The target is Molybdopterin dinucleotide-binding domain-containing protein.

Target sequence: MEMLANTVRMVDHDQAKELAFGDNTSLKENLAIGLMNPTDFKKLNLFQDSNIKLTNNFGMVIIKAKQDDNIPLGIINIPLSIWANQITGIENNELIYKNIRVEVEATKAAVLDFEDLLKSIRD

Starting nanobody, numbered sequentially along the chain: QLQLVESGGGLVQAGGSLRLSCTASGSTLWMGWFRQGPGKEREFVASITVIDGSTYYADSVKGRFTISRDNAKNTLYLQMNSLKSEDTAVYYCAAISKTPSGRQQLHWGKGTRVTVSS

Here is the predicted structure of the unmutated complex.
Amino acid sequence: MEMLANTVRMVDHDQAKELAFGDNTSLKENLAIGLMNPTDFKKLNLFQDSNIKLTNNFGMVIIKAKQDDNIPLGIINIPLSIWANQITGIENNELIYKNIRVEVEATKAAVLDFEDLLKSIRD
Amino acid sequence: QLQLVESGGGLVQAGGSLRLSCTASGSTLWMGWFRQGPGKEREFVASITVIDGSTYYADSVKGRFTISRDNAKNTLYLQMNSLKSEDTAVYYCAAISKTPSGRQQLHWGKGTRVTVSS
Repeated sequence: MEMLANTVRMVDHDQAKELAFGDNTSLKENLAIGLMNPTDFKKLNLFQDSNIKLTNNFGMVIIKAKQDDNIPLGIINIPLSIWANQITGIENNELIYKNIRVEVEATKAAVLDFEDLLKSIRD
Repeated sequence: QLQLVESGGGLVQAGGSLRLSCTASGSTLWMGWFRQGPGKEREFVASITVIDGSTYYADSVKGRFTISRDNAKNTLYLQMNSLKSEDTAVYYCAAISKTPSGRQQLHWGKGTRVTVSS
């Protein structure tokens, strides 16, 4: 299913100061997520704790899908992070991080933790 | 090719402070600090998302370390306060960039040594 991805700050600055991102699990749980309208969630046949694969010409990432009534149809909001950066791009020396076309599908594949995702990125 | 140059490491007494710097030669999506202590694996310390300045910290440094970035200078900072002996490590700057073709690249600095004496 084609969607538009927006990479956003999901927690305001004060709340981010209070969140503990002390290990790989904490980072993944808070950042490797995608918020979508319940209607789109149902259209993909997703369940609680379902993972989704996002693919475009910039790359591919696996994240956990979550429902949020405030997300418009056809939109997925993803926290700014190393996970979200897998599907972002650069054009004309500027980051492309909003209204990004993605193909979204349900998957049983696991979300990579922070260190494993870093290892998958070649220098 | 993106280059990362760290500075600011040194010897400091427990309870003291140091400020690490890392200058990037080009645009980045994300920057962070990692460290590797004697006989330990490299571990995450702190990171910043470049677009909006969102920061993230390991539990072991929260409240003591502050990450920040000067956009004009492409320079990442780590202010380390209330240093402990367990903070002794080589500190590495890391950054993620995108190539013109959209491929991600992870870059590491050479590291700067921090030694905390009791």

All structures and binding outcomes described here were computed rather than measured.

## Candidate 1: I51A

The swap I51A, in the binder's CDR2 loop, was predicted to bind better than the start and became the current lead. Ile51 had rested against target Leu95 and Tyr97, while alanine kept Tyr97 and met Leu80 instead. Binder Leu29 gained target Ile90, although binder Gln104 lost its hydrogen bond to target Asn85 and some packing. The smaller side chain may have let the loop settle more comfortably.

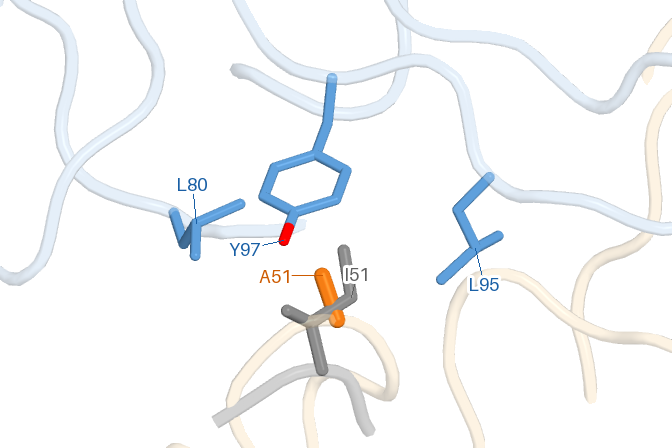
I51A beside target Leu80, Leu95 and Tyr97, with the old side chain gray, the new one orange and target residues blue. In every panel, a dashed line is a polar contact in that particular model; the text counts only contacts that most of the models share.

## Candidate 2: T49S/I96V

With T49S/I96V, the nanobody was predicted to bind far worse than the current lead. Thr49 in CDR2 had contacted target Leu80, and Ile96 in CDR3 had lain against target Ile82 and Ile121. Each swap removed a methyl group's worth of bulk, plausibly loosening this hydrophobic fit, but no reliable pose emerged and neither swap was tested alone.

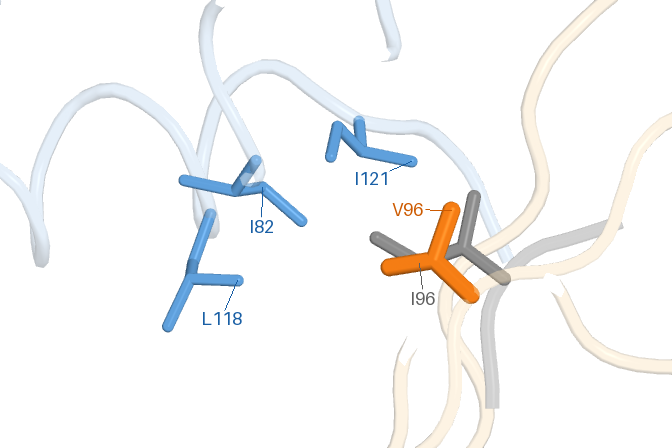
I96V with target Ile82, Leu118 and Ile121.

## Candidate 3: Q104N

Shortening a CDR3 side chain with Q104N worsened predicted binding. Gln104 had hydrogen-bonded to Gln86 in a target helix and leaned on target Ile121. The variant could not be placed with confidence, but asparagine offers the same amide on a shorter stem, so lost reach was a likely cause.

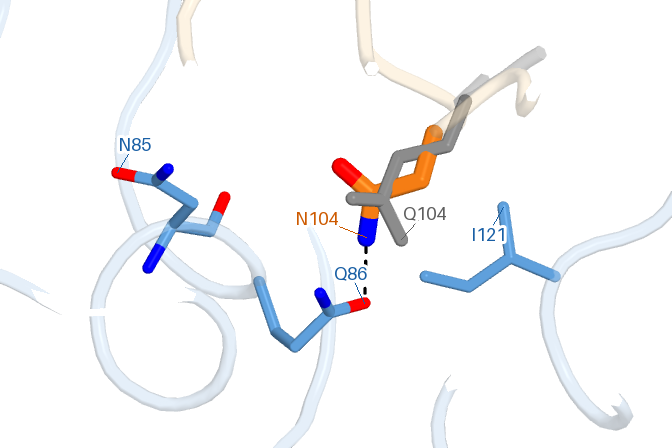
Q104N with target Asn85, Gln86 and Ile121.

## Candidate 4: A51F

The A51F candidate was predicted to bind worse than the current lead. Alanine had fitted against target Leu80 and Tyr97, whereas the phenylalanine variant had no dependable placement. Since alanine had also outperformed isoleucine, the site appeared to have little room, however hydrophobic the side chain.

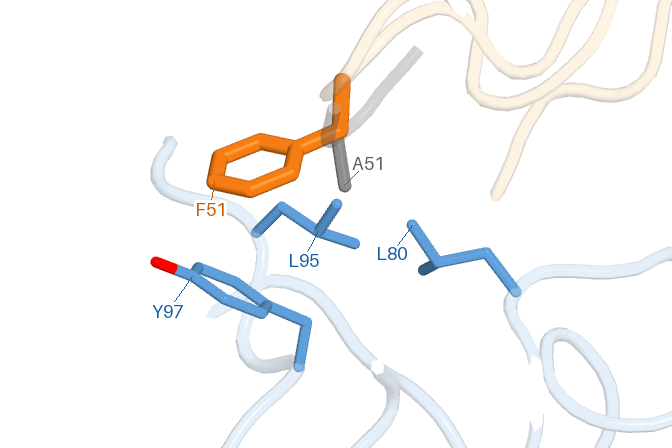
A51F with target Leu80, Leu95 and Tyr97.

## Candidate 5: Q105S

Predicted binding improved with Q105S in CDR3, and the swap joined I51A in the current lead. Gln105 had only grazed target Ile121, and serine lightly brushed Ile121, Arg122 and Asp123 at the end of the target chain. Such faint contacts did not explain the gain.

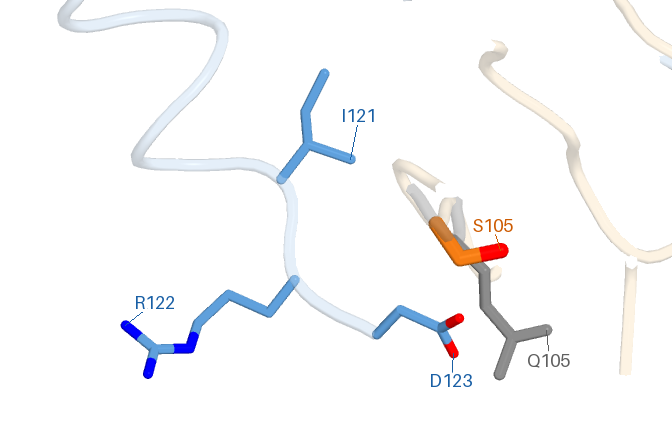
Q105S with target Ile121, Arg122 and Asp123.

## Candidate 6: T49V/A51W

Together, the CDR2 swaps T49V/A51W were predicted to bind far worse. In the current lead both positions touched target Leu80, and Ala51 also met target Tyr97; the new contacts could not be assigned. Tryptophan may have crowded the site, as phenylalanine seemed to, though replacing the threonine hydroxyl with a methyl could also have mattered.

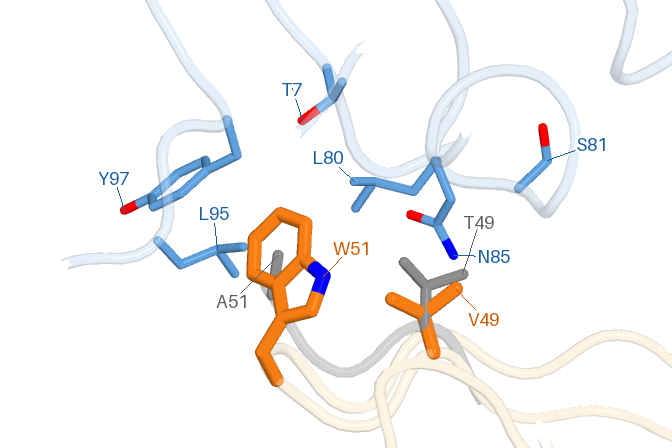
T49V/A51W with target residues including Leu80, Ser81, Leu95 and Tyr97.

## Candidate 7: R103G

R103G, in CDR3, gave a candidate predicted to bind far worse. Arg103 had made only glancing contact with target Asp123, too little to account for so large a drop. The variant's pose was uncertain, and glycine may have made the loop too flexible to hold its binding shape.

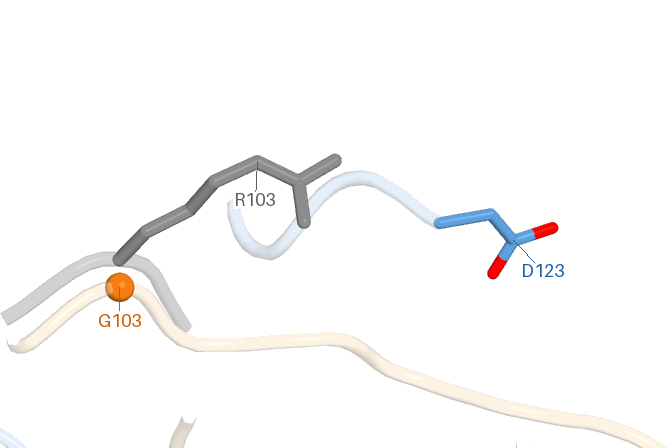
R103G with target Asp123.

## Candidate 8: L29I

The CDR1 swap L29I was predicted to bind better and was carried forward. Leucine had lain against Ile90 on a target strand, whereas isoleucine met the helical Asn85. The backbone of binder Gly53 also gained a hydrogen bond to target Arg9. With size and hydrophobicity essentially unchanged, branching closer to the backbone probably suited this surface better.

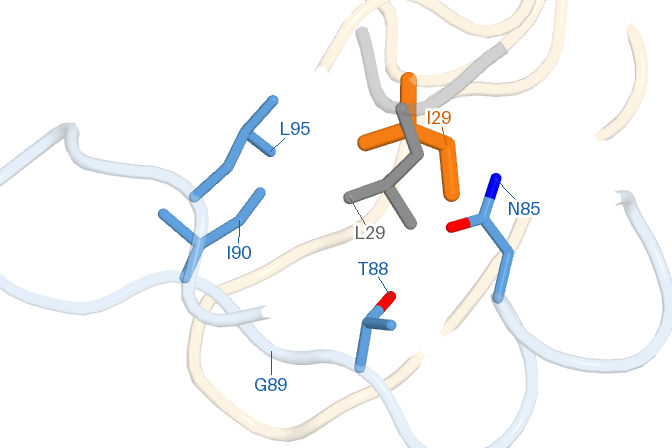
L29I with target residues including Asn85, Ile90 and Leu95.

## Candidate 9: K98N

Binding was predicted to be far worse after K98N in CDR3. Lys98 had hydrogen-bonded to the target backbone at Asn85, Gln86 and Thr88. Asparagine retained only the Thr88 bond, while touching target Phe58 and pairing its backbone with that of Ile90.

The pose shifted, bringing binder Ser27 and Ile29 onto target Ile90. Binder Trp30 and Phe34 lost target Phe114, and binder Gly53 lost its bond to Arg9. Lysine's long, positively charged side chain likely anchored the nanobody among backbone carbonyls at the end of a helix, a role that a short, neutral amide would fill poorly.

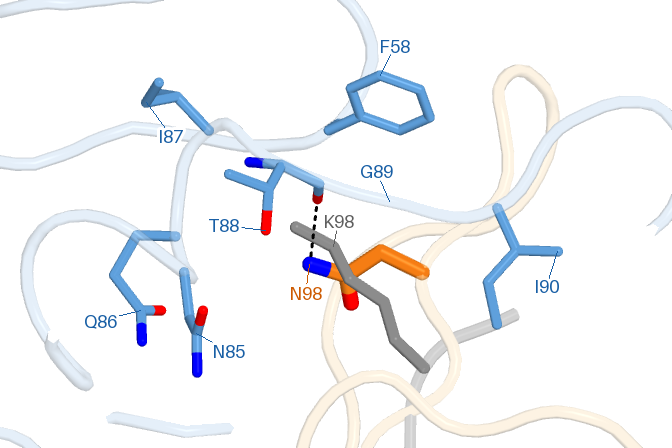
K98N with target Phe58 and the stretch from Asn85 to Ile90.

## Candidate 10: K98P

The K98P candidate was predicted to bind far worse than the current lead, and its position on the target was unresolved. Proline could not donate the hydrogen bonds that lysine had made to the target backbone, and its ring may also have distorted CDR3.

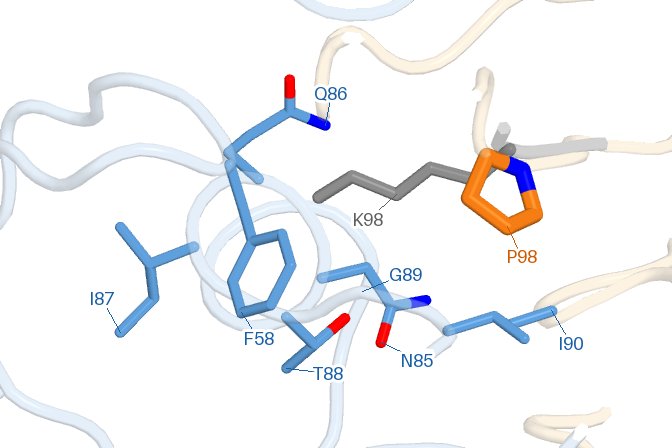
K98P with target Phe58 and Asn85 through Ile90.

## Candidate 11: D52G/R103T

The pair D52G/R103T was predicted to bind better, and both swaps entered the current lead. In CDR2, Gly52 kept the backbone hydrogen bond to target Arg9 but gave up aspartate's contact with Leu80. In CDR3, Thr103 made no persistent contact where arginine had skimmed target Asp123. Elsewhere, binder Ser54 gained target Leu80, binder Thr49 gained Ser81, and binder Lys98 added a hydrogen bond to the backbone of Phe58.

Glycine may have let CDR2 sit closer, while threonine may have preserved a restraint on CDR3 that Gly103 had lacked. Neither swap could be credited separately.

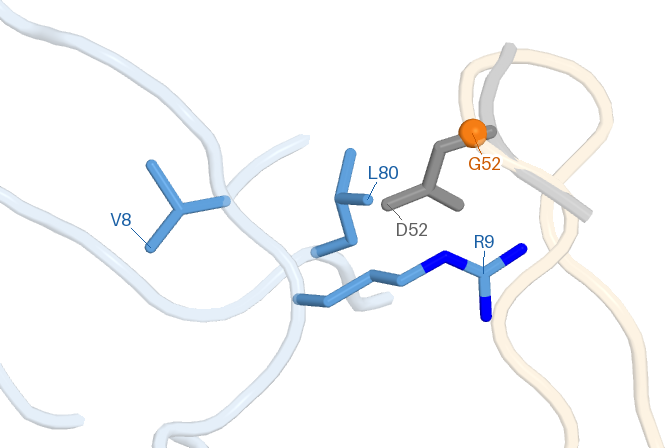
D52G with target Val8, Arg9 and Leu80.

## Candidate 12: T49F/S105W

Introducing aromatic rings through T49F/S105W made predicted binding far worse. Phe49 kept threonine's contacts with target Leu80 and Ser81 and added Asn85. Trp105 lay against target Arg122 and Asp123, where serine had only brushed the chain's end.

Despite these and other gains, binder Phe44 lost target Leu27, binder Ser54 lost Leu80, and binder Lys98 lost its hydrogen bond to Phe58. The added bulk, at either position or both, seemed to displace contacts more useful than those it created.

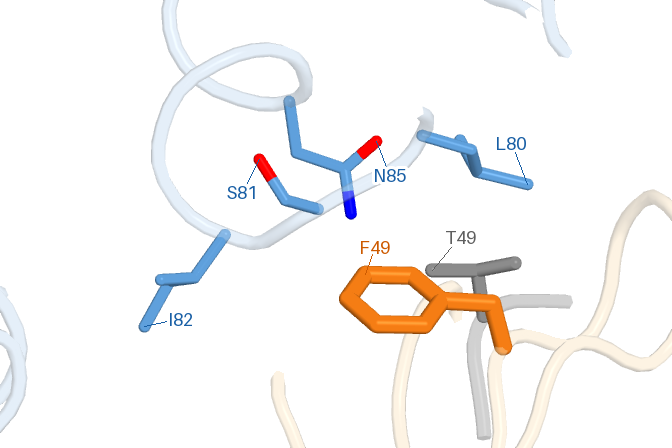
T49F with target Leu80, Ser81, Ile82 and Asn85.

## Candidate 13: T55W/K98F

The candidate carrying T55W/K98F was predicted to bind far worse, with no trustworthy arrangement of the complex. The swaps removed the CDR2 hydroxyl that had bonded to target Glu18 and the lysine amine that had engaged the target backbone. Other swaps at position 98 suggested that losing lysine would suffice, leaving the effect of Trp55 unknown.

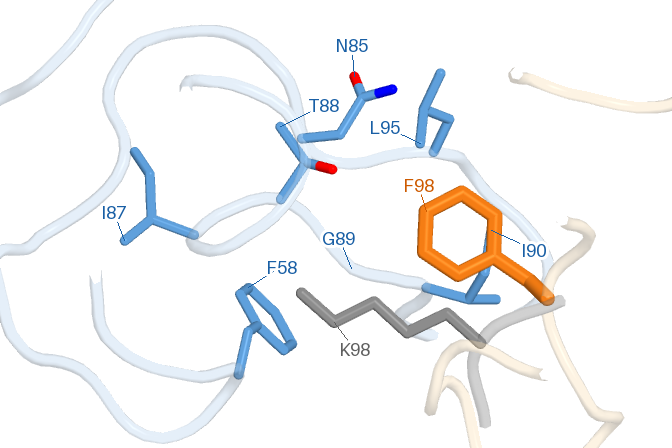
K98F with target residues including Phe58, Asn85, Thr88 and Ile90.

## Candidate 14: K98Y

On its own, K98Y was predicted to bind far worse. Lysine had lain along target Phe58 and bonded to the backbone of Phe58, Asn85, Gln86 and Thr88. Tyrosine's contacts remained uncertain, but a neutral hydroxyl on a rigid ring was probably a poor substitute for a flexible, charged tip.

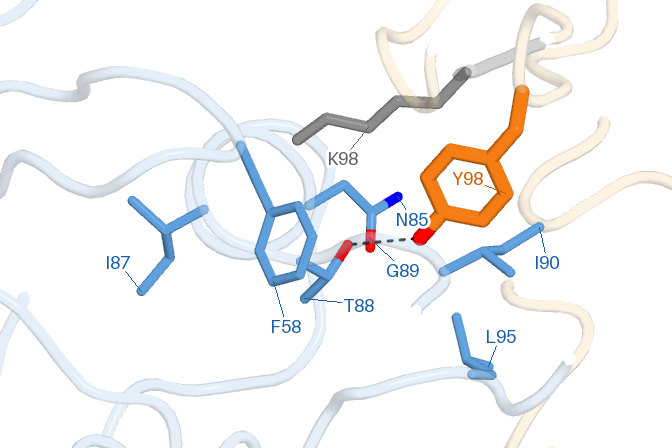
K98Y with target residues including Phe58, Asn85, Thr88 and Leu95.

## Candidate 15: G102Y

With G102Y in CDR3, the nanobody was predicted to bind far worse, so the current lead stood. Gly102 had scarcely reached target Phe58, and the variant yielded no convincing pose. Contacts did not explain the loss, though the loop may have needed glycine's small size or backbone freedom.

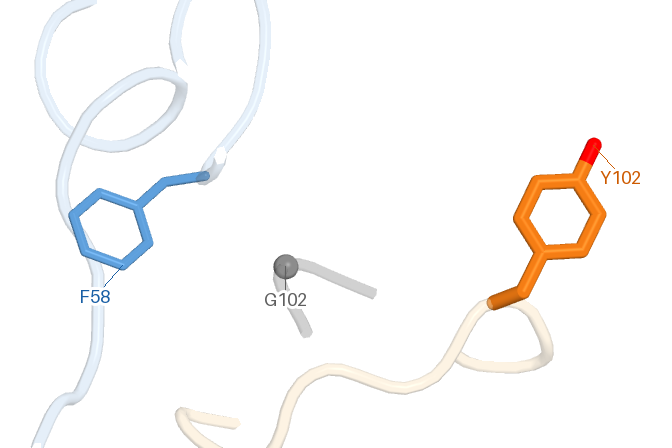
G102Y laid onto the earlier design's pose, beside target Phe58.

## The final design and what the target wants

The best design was candidate 11, carrying L29I/I51A/D52G/R103T/Q105S. It was predicted to bind far better than the start.

Final sequence: QLQLVESGGGLVQAGGSLRLSCTASGSTIWMGWFRQGPGKEREFVASITVAGGSTYYADSVKGRFTISRDNAKNTLYLQMNSLKSEDTAVYYCAAISKTPSGTQSLHWGKGTRVTVSS

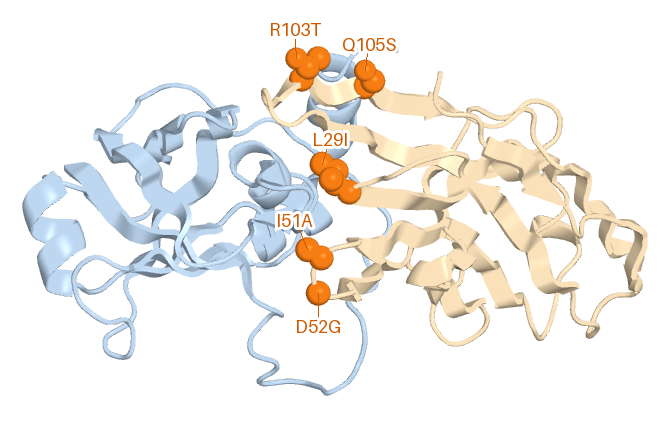
The whole final complex, with the target pale blue, the binder pale orange and side chains that differ from the start as orange spheres.

The predictions favored long polar side chains at key CDR3 positions: Lys98 to reach the target backbone at Phe58, Asn85, Gln86 and Thr88, and Gln104 to reach target Gln86. Hydrophobic contacts accompanied them. Binder Trp30, Phe34 and Phe44 gathered on target Phe114, binder Ile96 met Ile82, and binder Leu106 covered Leu118 and Ile121. Binder Thr55, Tyr56, Tyr57 and Asp59 lined the target loop from Glu18 to Gly22. These supporting positions were never varied alone, so their importance rested on the modelled structure.

Elsewhere on the binder, the predictions preferred branched isoleucine at 29, small alanine at 51 and serine at 105, and Gly52 together with Thr103. Thr49 remained the cautious choice, although its replacements were tested only in pairs. They argued against replacing Lys98, shortening Gln104, putting glycine at 103, or placing aromatic rings at 51 or 102.